# Designing a nanobody against RraB

The target is the ribonuclease E inhibitor RraB from a Chloroflexota bacterium.

Target sequence: MGWLFRKKPAASGTAAMDSMVLGQLHKAGSDLAQPHEVDNFLYFPDETTARLAADRLRTSSNTVDVAPGAKGRDWCLKAVVVVIPTPQNIAEMRARMEAVAHALKGDYDGWGAPIVPKP

Starting nanobody, numbered sequentially along the chain: QVQLQESGGGLVQAGGSLRLSCAASGSTFSVDIMGWYRQAPGKQRELVAHSGRAGITNYADSVKGRFTISRDNAKNTVYLQMNSLKPEDTAVYYCNAAFGLRPPEYDDYWGQGTQVTVSS

In silico complex, binder last:
């Protein structure tokens, strides 16, 4: 009963999460008009599945790394994509990552990027 | 635990060159950003240069055109070629390696530093 009446914003979700990360980049001094090396994190139940996902993502990613997850029960894939981090570019990138995660029964955990100061 | 091994510091005459190296070991992933900071006596530590995995670089204004950062991702190693050295480049140079862990978290690690002394 109590959780049904929470005051969480109706706009929370993928767009709100992207906006939060973009805001954190800007607050930290990043120039969002410049290309960023955007890290994407996917998790898969085993190494074979993670490496299949990596193969599918290499054609649209600058680098793709696969390693055991921190908990030791899953496998982490980190895909780096160079984009100017507009909301639209981030949404298109996220959609590609989520599609691969869905197709291979993995999870997309989100994205982040290193700071790119003004030139 | 990630460890950073710096090398290449020393004493050089003004106008000379040095090449710094820093290798990161103990990392599960390739390092996201590697670079160099420096601290002269009585001054704040300042960014010199850093490089991302995909080759996006950034330089302090005071070193642009004289210093070149490069990296070998297979070895998790970053290099700083320092040309046309000036006495004001004298400082302890620190390697820094940063990782994105889970958005928006990151971790970073620092080397112990290597002295660069530029005599006039």
């Amino acid at each position: 009963m109590g959780w049904l009446f929470r005051k969480k914003p109706a706009a929370s979700g993928t767009a709100a999460m992207d906006s939060m990360v973009l805001g954190q980049l800007h607050k930290a001094g990043s120039d969002l008009a410049q290309p960023h090396e955007v890290d994407n994190f996917l998790y898969f139940p085993d190494e074979t599945t993670a490496r299949l996902a990596a193969d599918r993502l290499r054609t649209s990613s600058n680098t793709v790394d696969v390693a055991p997850g921190a908990k030791g029960r899953d496998w982490c894939l980190k895909a780096v994509v160079v984009v100017i981090p507009t909301p639209q570019n981030i949404a298109e990138m996220r959609a590609r990552m989520e599609a691969v995660a869905h197709a291979l029964k993995g999870d997309y955990d989100g994205w982040g990027a290193p700071i790119v100061p003004k030139p | 635990q990630v460890q950073l091994q710096e090398s290449g510091g020393g004493l050089v005459q003004a106008g000379g060159s040095l090449r710094l190296s820093c290798a990161a070991s103990g990392s599960t992933f390739s390092v996201d950003i590697m670079g160099w900071y420096r601290q002269a006596p009585g001054k704040q530590r300042e960014l010199v240069a850093h490089s991302g995995r995909a080759g996006i670089t950034n330089y302090a204004d005071s070193v642009k055109g004289r210093f070149t950062i490069s990296r070998d991702n297979a070895k998790n190693t970053v290099y700083l070629q320092m040309n046309s050295l000036k006495p004001e480049d004298t400082a302890v140079y620190y390697c820094n390696a940063a990782f994105g862990l889970r958005p928006p978290e990151y971790d970073d690690y620092w080397g112990q530093g290597t002295q660069v002394t530029v005599s006039s």

All structures and outcomes here are computed predictions, and none has been tested by experiment.

## The three CDR loops

The first mutant pairs S30D in the binder's CDR1 with G100R in CDR3, and the model says it weakens the interface. Both swaps add a charge, and the second also puts a long side chain where there was none. Neither the starting design nor the mutant settles into a reliable pose, so there are no contacts to explain the difference. The starting design remains the template, the best design so far and the one on which the next mutant is built.

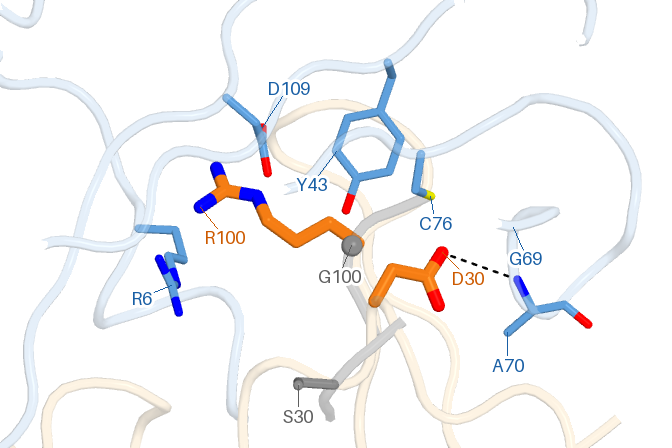
S30D and G100R near target Arg6, Tyr43 and Asp109, with the old binder laid onto the new pose; in the close-ups, old side chains are gray, new ones orange and target residues blue. These views use one predicted model apiece and draw its polar contacts as dashes; a bond that most other predictions lack is treated as absent in the text.

For G55W, in CDR2, the prediction is unfavorable. Tryptophan adds a broad aromatic surface but takes away the backbone freedom of glycine. The binder's position on the target is still uncertain, so the cause cannot be traced, and the swap is dropped.

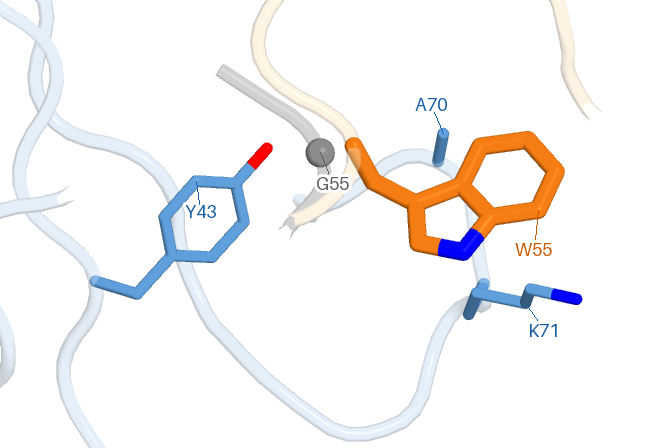
G55W near target Tyr43, Ala70 and Lys71, with the old binder laid onto the new pose.

What R53I does, also in CDR2, is boost predicted binding by a large margin. With arginine here the binder has no dependable pose. With isoleucine it docks, the side chain resting against target Thr63 and Val80 while a backbone hydrogen bond ties the residue to target Glu37.

Valine and the methyl group of threonine offer a small nonpolar patch on the target's strands. A compact hydrophobic side chain probably suits that patch better than a long, charged one that is costly to remove from water. This mutant becomes the template.

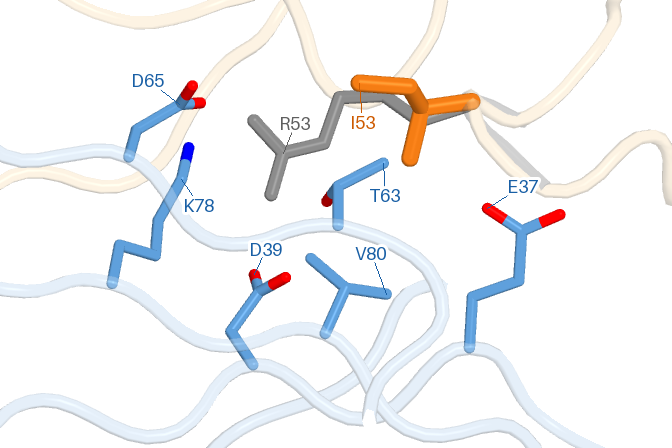
R53I with target Glu37, Thr63 and Val80.

For the F29G mutant, we'd expect binding to be much weaker than the template's. In CDR1, the ring of Phe29 lies across target Asp65, Val66, Ala67, Cys76 and Lys78. Even the charged members of this group have carbon atoms on which a ring can rest.

Glycine keeps no lasting contact and the pose shifts. Binder Ser30 loses its backbone hydrogen bond to target Asp65, and binder Ala98 parts from target Trp3. The ring therefore appears to be an anchor that positions other residues, and it is retained.

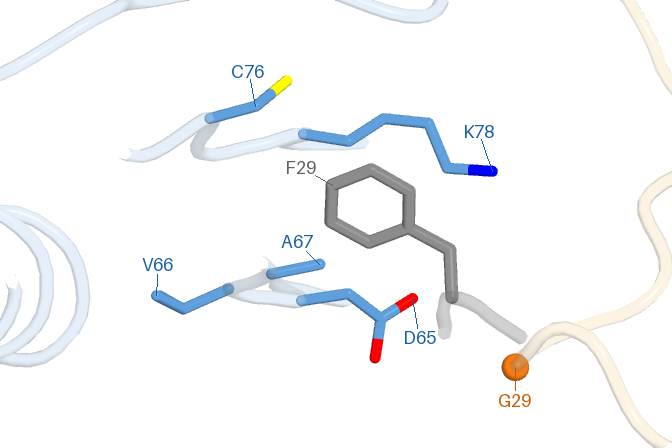
F29G with target Asp65, Val66, Ala67, Cys76 and Lys78.

Consider T28I in CDR1 together with G100M in CDR3. Relative to the template, predicted affinity is raised. Position 28 only grazes target Ala67, whether it holds threonine or isoleucine. At position 100, glycine merely brushes target Trp3, Arg6, Phe41 and Lys78, whereas methionine packs against Asp39, Phe41 and Gly112.

A flexible, nonpolar side chain can mold itself to an aromatic ring and to the open surface over a glycine. That makes Met100 the likelier contributor, although the swaps are not tested separately. The gain comes despite the loss of a salt bridge between binder Arg102 and target Asp109. Both swaps enter the template.

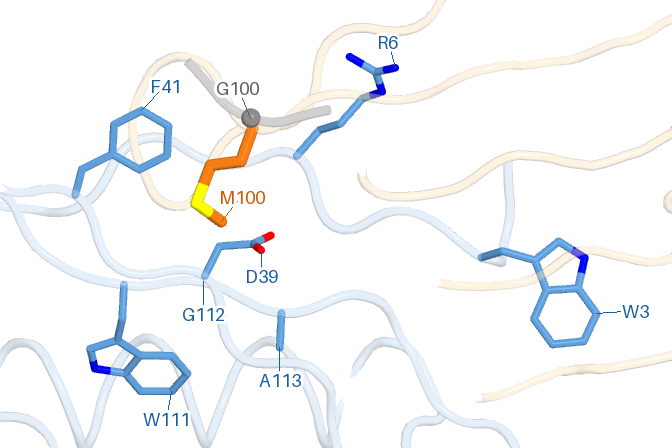
G100M with target Asp39, Phe41 and Gly112.

## CDR2 and the target's Glu37 strand

Relative to the template, I53L weakens the predicted association. Leucine preserves the backbone hydrogen bond to target Glu37 and the packing on Thr63, but it no longer engages Val80. The two side chains have the same atoms and differ in where they branch. Isoleucine branches next to the backbone, which seems to let it cover the patch more fully. Shape evidently matters as well as hydrophobicity, and Ile53 stays.

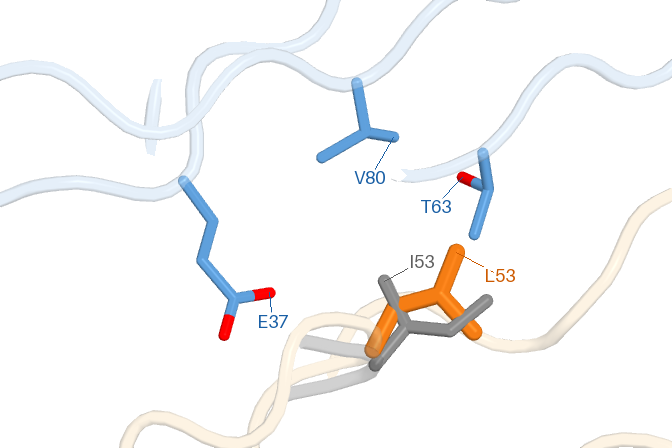
I53L with target Glu37, Thr63 and Val80.

The model says that G52E with I56L, both in CDR2, greatly weakens the interface. In the template, Gly52 just reaches target Glu37. Ile56 lies along target Pro35, His36 and Glu37 and shares a backbone hydrogen bond with the last of these.

The mutant cannot be placed with confidence. A glutamate at 52 would bring bulk and a like charge toward Glu37, while leucine could alter the fit at 56. Either may be responsible, and neither is kept.

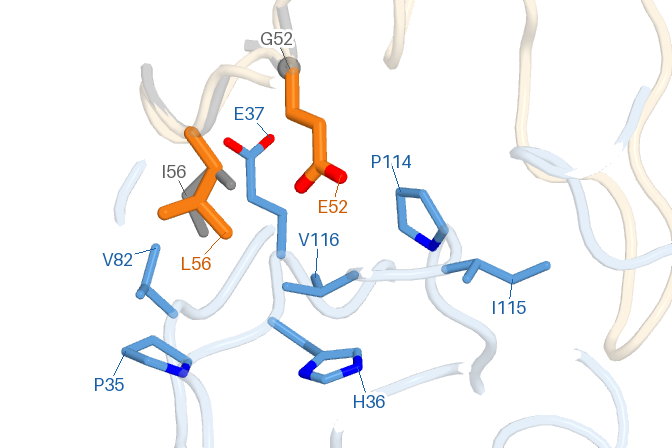
G52E and I56L near target Pro35, His36 and Glu37, with the mutant laid onto the template's pose.

For G52S in CDR2 with P104L in CDR3, the prediction is strongly unfavorable. Ser52 both touches and hydrogen-bonds to target Glu37, which looks like a gain. However, binder Gly55 loses its backbone hydrogen bond to that same residue, and Ile56 lifts away from target Pro35 and His36.

In CDR3, Pro104 sits against target Phe5, Lys8, Pro9 and Val21, and leucine keeps only Val21. The blame cannot be divided, but the CDR2 changes suggest that even a small side chain at 52 displaces its neighbors. The template stands.

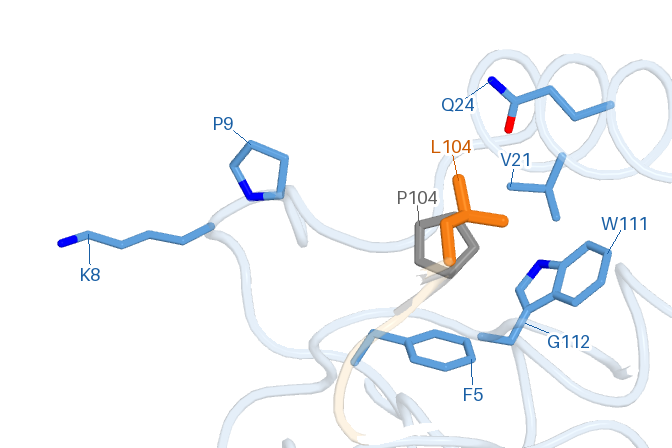
P104L with target Phe5, Lys8, Pro9 and Val21.

## The target's N-terminal segment and the surrounding surface

What H50Q in CDR2 and D108F in CDR3 do together is leave predicted binding about as it was. His50 rests on target Trp3, while glutamine only skims Ile115. Asp108 rests on target Leu4, while phenylalanine finds no consistent partner despite its larger nonpolar surface.

Giving up these contacts costs little, which suggests that they are peripheral, unless the swaps offset each other. With no clear gain, neither is adopted.

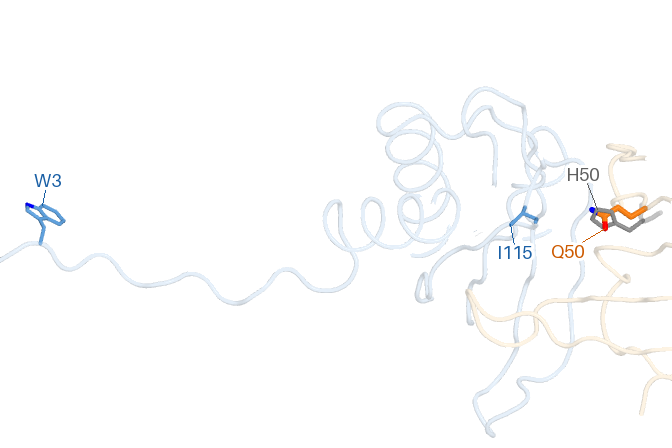
H50Q with target Trp3 and Ile115.

For the mutant carrying F29K and D108I, we'd expect weaker binding than the template's. Lys29 makes only glancing contact with target Asp65, in place of the ring's packing on Asp65, Ala67, Cys76 and Lys78. Ile108 trades the contact with target Leu4 for a light touch on Met1.

The previous mutant lost Leu4 without evident harm, so position 29 is the likelier cause. A positive charge near Asp65 does not appear to make up for the ring. Both swaps are discarded.

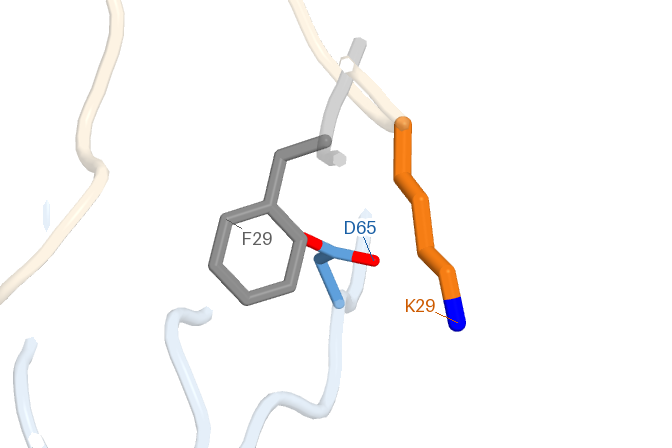
F29K near target Asp65, with the old binder laid onto the new pose.

Consider G52F in CDR2 with Y106P in CDR3. Predicted affinity falls far below the template's, and the mutant has no reliable pose. Phenylalanine puts a bulky ring where glycine sits close to target Glu37. Proline removes a tyrosine that packs against target Leu4, Ala113 and Pro114 and hydrogen-bonds to Asp39, and it also constrains the loop's backbone. Crowding and lost contacts are both plausible causes, and the template is unchanged.

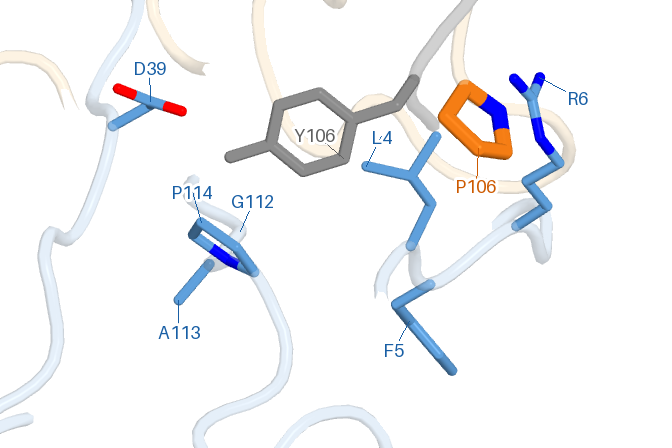
Y106P near target Leu4, Asp39, Ala113 and Pro114, with the mutant laid onto the template's pose.

Relative to the template, P103K in CDR3 weakens the predicted association. Pro103 nestles against target Phe41, Asp109, Gly110 and Trp111. Proline's rigid ring packs well on aromatic side chains and can also hold a loop in shape.

Lysine makes no persistent contact, and the pose moves. Binder Arg102 regains its salt bridge to target Asp109, but this apparently cannot repay the lost packing. Pro103 is kept.

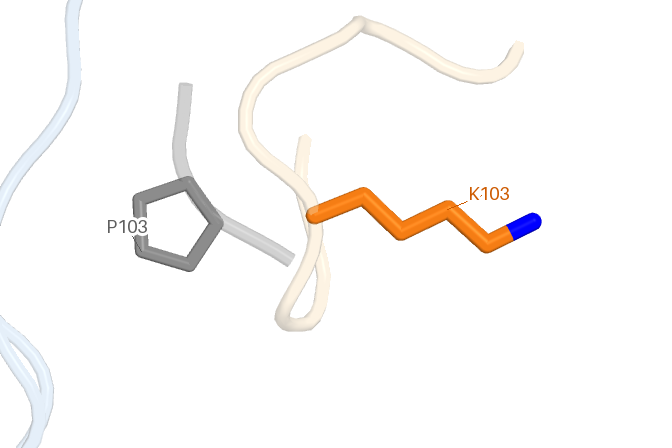
P103K, with the old binder laid onto the new pose and no target residue near enough to draw.

## The strands bearing Glu37, Phe41 and Lys78

The model says I56N, in CDR2, weakens the interface. Asparagine keeps the backbone hydrogen bond to target Glu37 but gives up isoleucine's packing on Pro35, His36 and Glu37. This single swap thus separates the roles of backbone and side chain. The hydrogen bond survives a polar replacement, while the nonpolar side chain seems to make a contribution of its own. Ile56 remains.

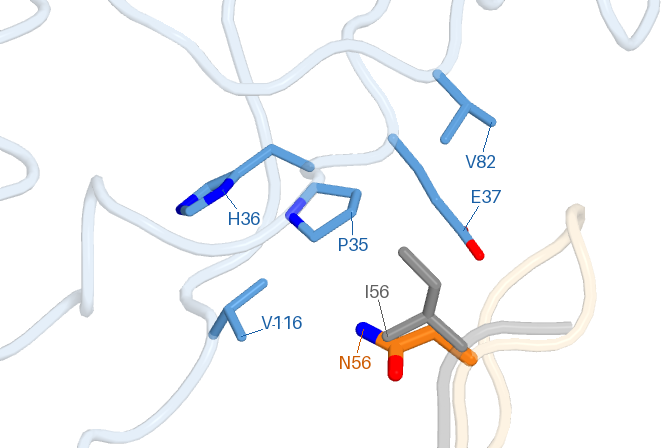
I56N with target Pro35, His36 and Glu37.

For F99I with L101F, both in CDR3, the prediction is favorable. The swapped residues themselves do little that is visible. Phe99 has no regular partner and Ile99 only brushes target Lys78, while position 101 grazes target Phe41 and Tyr43 both before and after.

The clearer change lies between them, where binder Met100 gains a backbone hydrogen bond to target Lys78. The new neighbors may help by adjusting the loop's conformation, though neither can be credited alone. The pair is carried into the template.

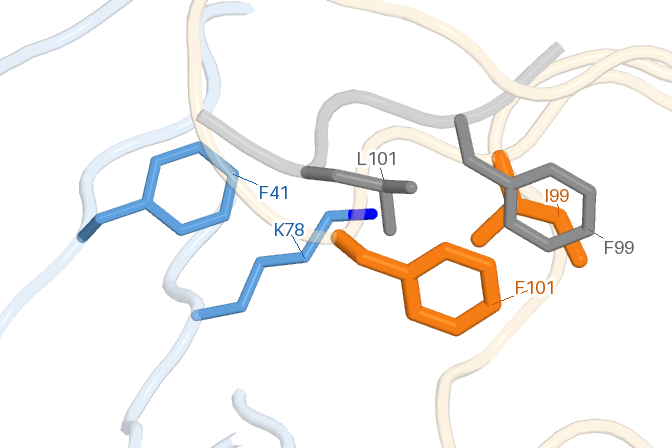
F99I and L101F with target Phe41 and Lys78.

What F29W in CDR1 and A54Y in CDR2 do together is sharply reduce predicted binding. In the template, Phe29 covers its patch around target Ala67 and Cys76. Ala54 fits against target Glu37 and Asn62, with a backbone hydrogen bond to Glu37.

Both swaps enlarge residues that already sit against the target, and the mutant no longer docks convincingly. Overfilling one or both sites is a reasonable inference. Neither swap is taken up.

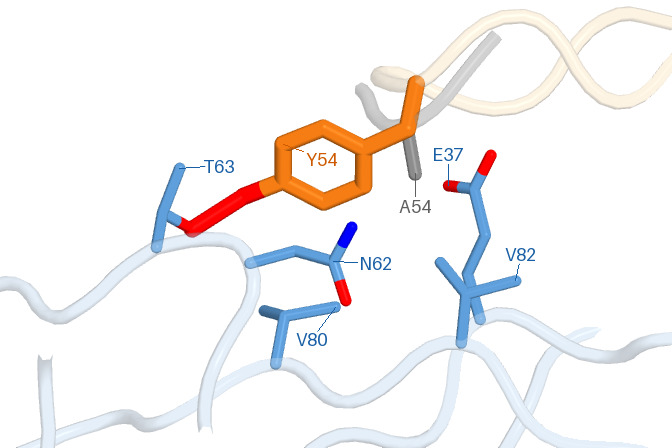
A54Y with target Glu37, Asn62, Thr63 and Val80.

For the mutant with F29H and Y106L, we'd expect binding to be far weaker than the template's. Histidine is aromatic, but smaller and more polar than phenylalanine, and it only skims target Asp65 and Ala67, leaving Cys76 and Lys78 behind.

Tyr106 in the present template lightly touches target Asp39, Ala113 and Pro114, whereas leucine packs on Trp3 instead. Either change could matter, but the contacts at 29 suggest that not every flat ring will serve. The template is retained.

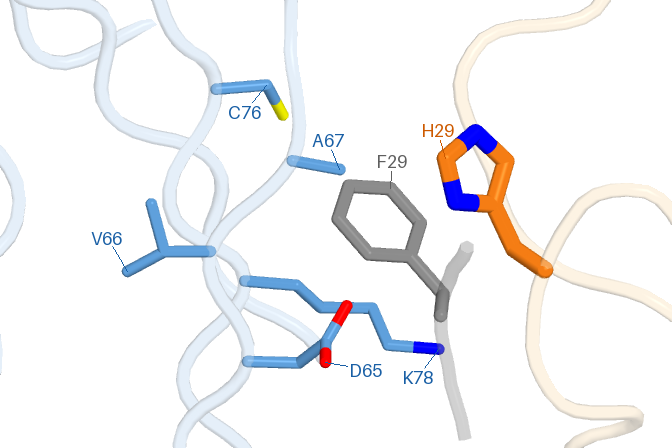
F29H with target Asp65, Ala67, Cys76 and Lys78.

Consider F29E in CDR1 with E105S in CDR3. Relative to the template, predicted affinity is greatly lowered. Glu29 keeps just a faint contact with target Ala67, and binder Ser30 loses its backbone hydrogen bond to Asp65, as it does with F29G.

Position 105 has no stable contact in either form, which points toward position 29. Loss of the ring's packing is the probable cause, perhaps worsened by a like charge near Asp65. The pair is set aside.

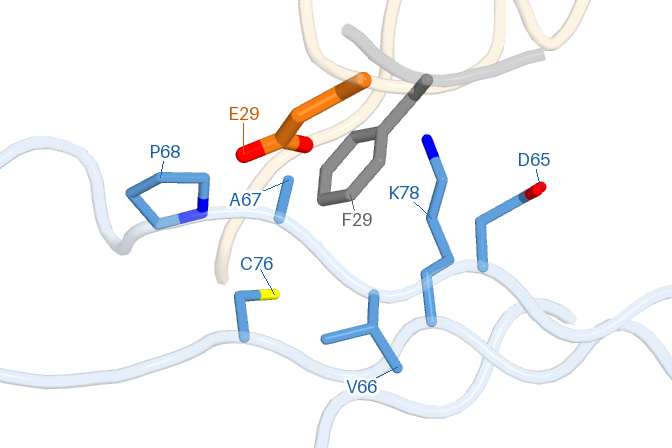
F29E with target Asp65, Ala67, Cys76 and Lys78.

Relative to the template, D32E in CDR1 with M100E in CDR3 greatly weakens the predicted association. Binder Asp32 occupies a delicate spot, forming a salt bridge with target Lys78 while lying near the like charge of target Asp39. Met100 packs against Asp39, Phe41 and Gly112, with its backbone hydrogen-bonded to Lys78.

The mutant lengthens one acidic side chain and replaces the methionine with another, and no trustworthy pose results. Repulsion from Asp39 and lost nonpolar packing could both contribute. Neither swap is kept.

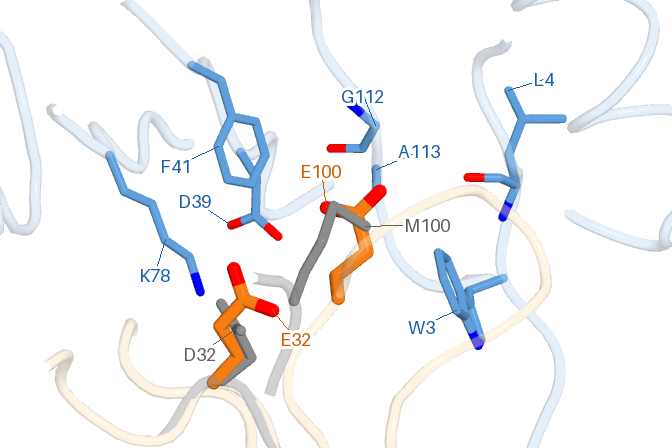
D32E and M100E near target Asp39, Phe41 and Lys78, with the mutant laid onto the template's pose.

The model says Y106E, in CDR3, severely weakens the interface, leaving the binder without a well-defined pose. Tyr106 makes only light contact with target Asp39, Ala113 and Pro114 in this template, so the contacts alone do not explain so large an effect.

Glutamate may be repelled by Asp39, or the tyrosine may support the shape of CDR3. The latter would also fit the poor results of the mutants containing Y106P and Y106L. Tyr106 stays.

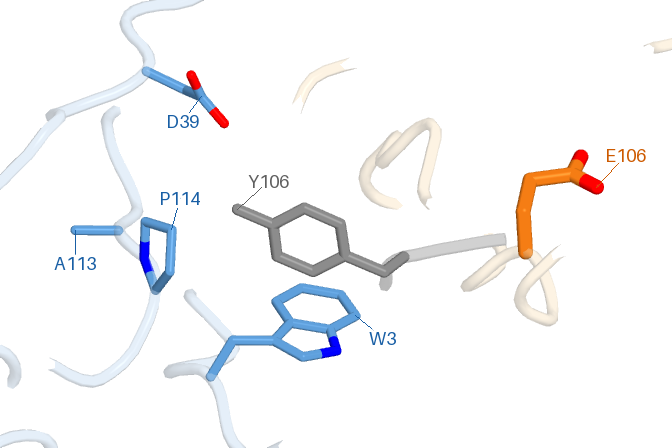
Y106E near target Asp39, Ala113 and Pro114, with the mutant laid onto the template's pose.

## The interface as a whole

The best design carries T28I, R53I, F99I, G100M and L101F. It is predicted to bind far better than the starting nanobody, although its modelled interface is only moderately certain.

Final sequence: QVQLQESGGGLVQAGGSLRLSCAASGSIFSVDIMGWYRQAPGKQRELVAHSGIAGITNYADSVKGRFTISRDNAKNTVYLQMNSLKPEDTAVYYCNAAIMFRPPEYDDYWGQGTQVTVSS

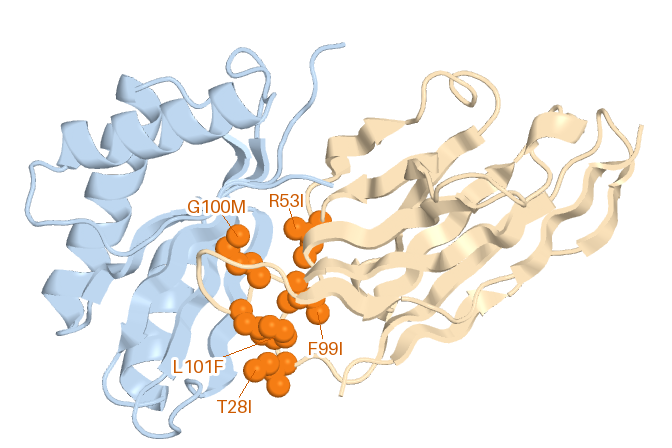
The final complex, with the target in pale blue, the binder in pale orange and side chains that differ from the start as orange spheres.

The predictions favor a binder that lays well-fitted nonpolar side chains on the target's strands and secures them with backbone hydrogen bonds. In CDR2, they favor isoleucine at 53, over target Thr63 and Val80, and at 56, along target Pro35 to Glu37. Binder residues 53 through 56 form backbone hydrogen bonds with Glu37. Glycine at 52 and alanine at 54 seem best left small, though the evidence for both comes from paired swaps.

In CDR1, they favor phenylalanine at 29, spanning target Asp65, Ala67, Cys76 and Lys78. Beside it, binder Ser30 hydrogen-bonds to Asp65 and Asp32 pairs with Lys78. In CDR3, they favor methionine at 100 and proline at 103 against target Phe41, with Ile99 and Phe101 flanking the methionine and tyrosine retained at 106. Binder Ile33, Tyr37 and Asn58 add contacts with the ends of the target chain, but their importance is untested.

The predictions disfavor replacing Phe29, adding bulk to the small CDR2 residues, and placing further negative charge near target Glu37 or Asp39. They also disfavor giving up close packing for a new hydrogen bond or salt bridge, since the mutants that make this trade fare worse than their templates.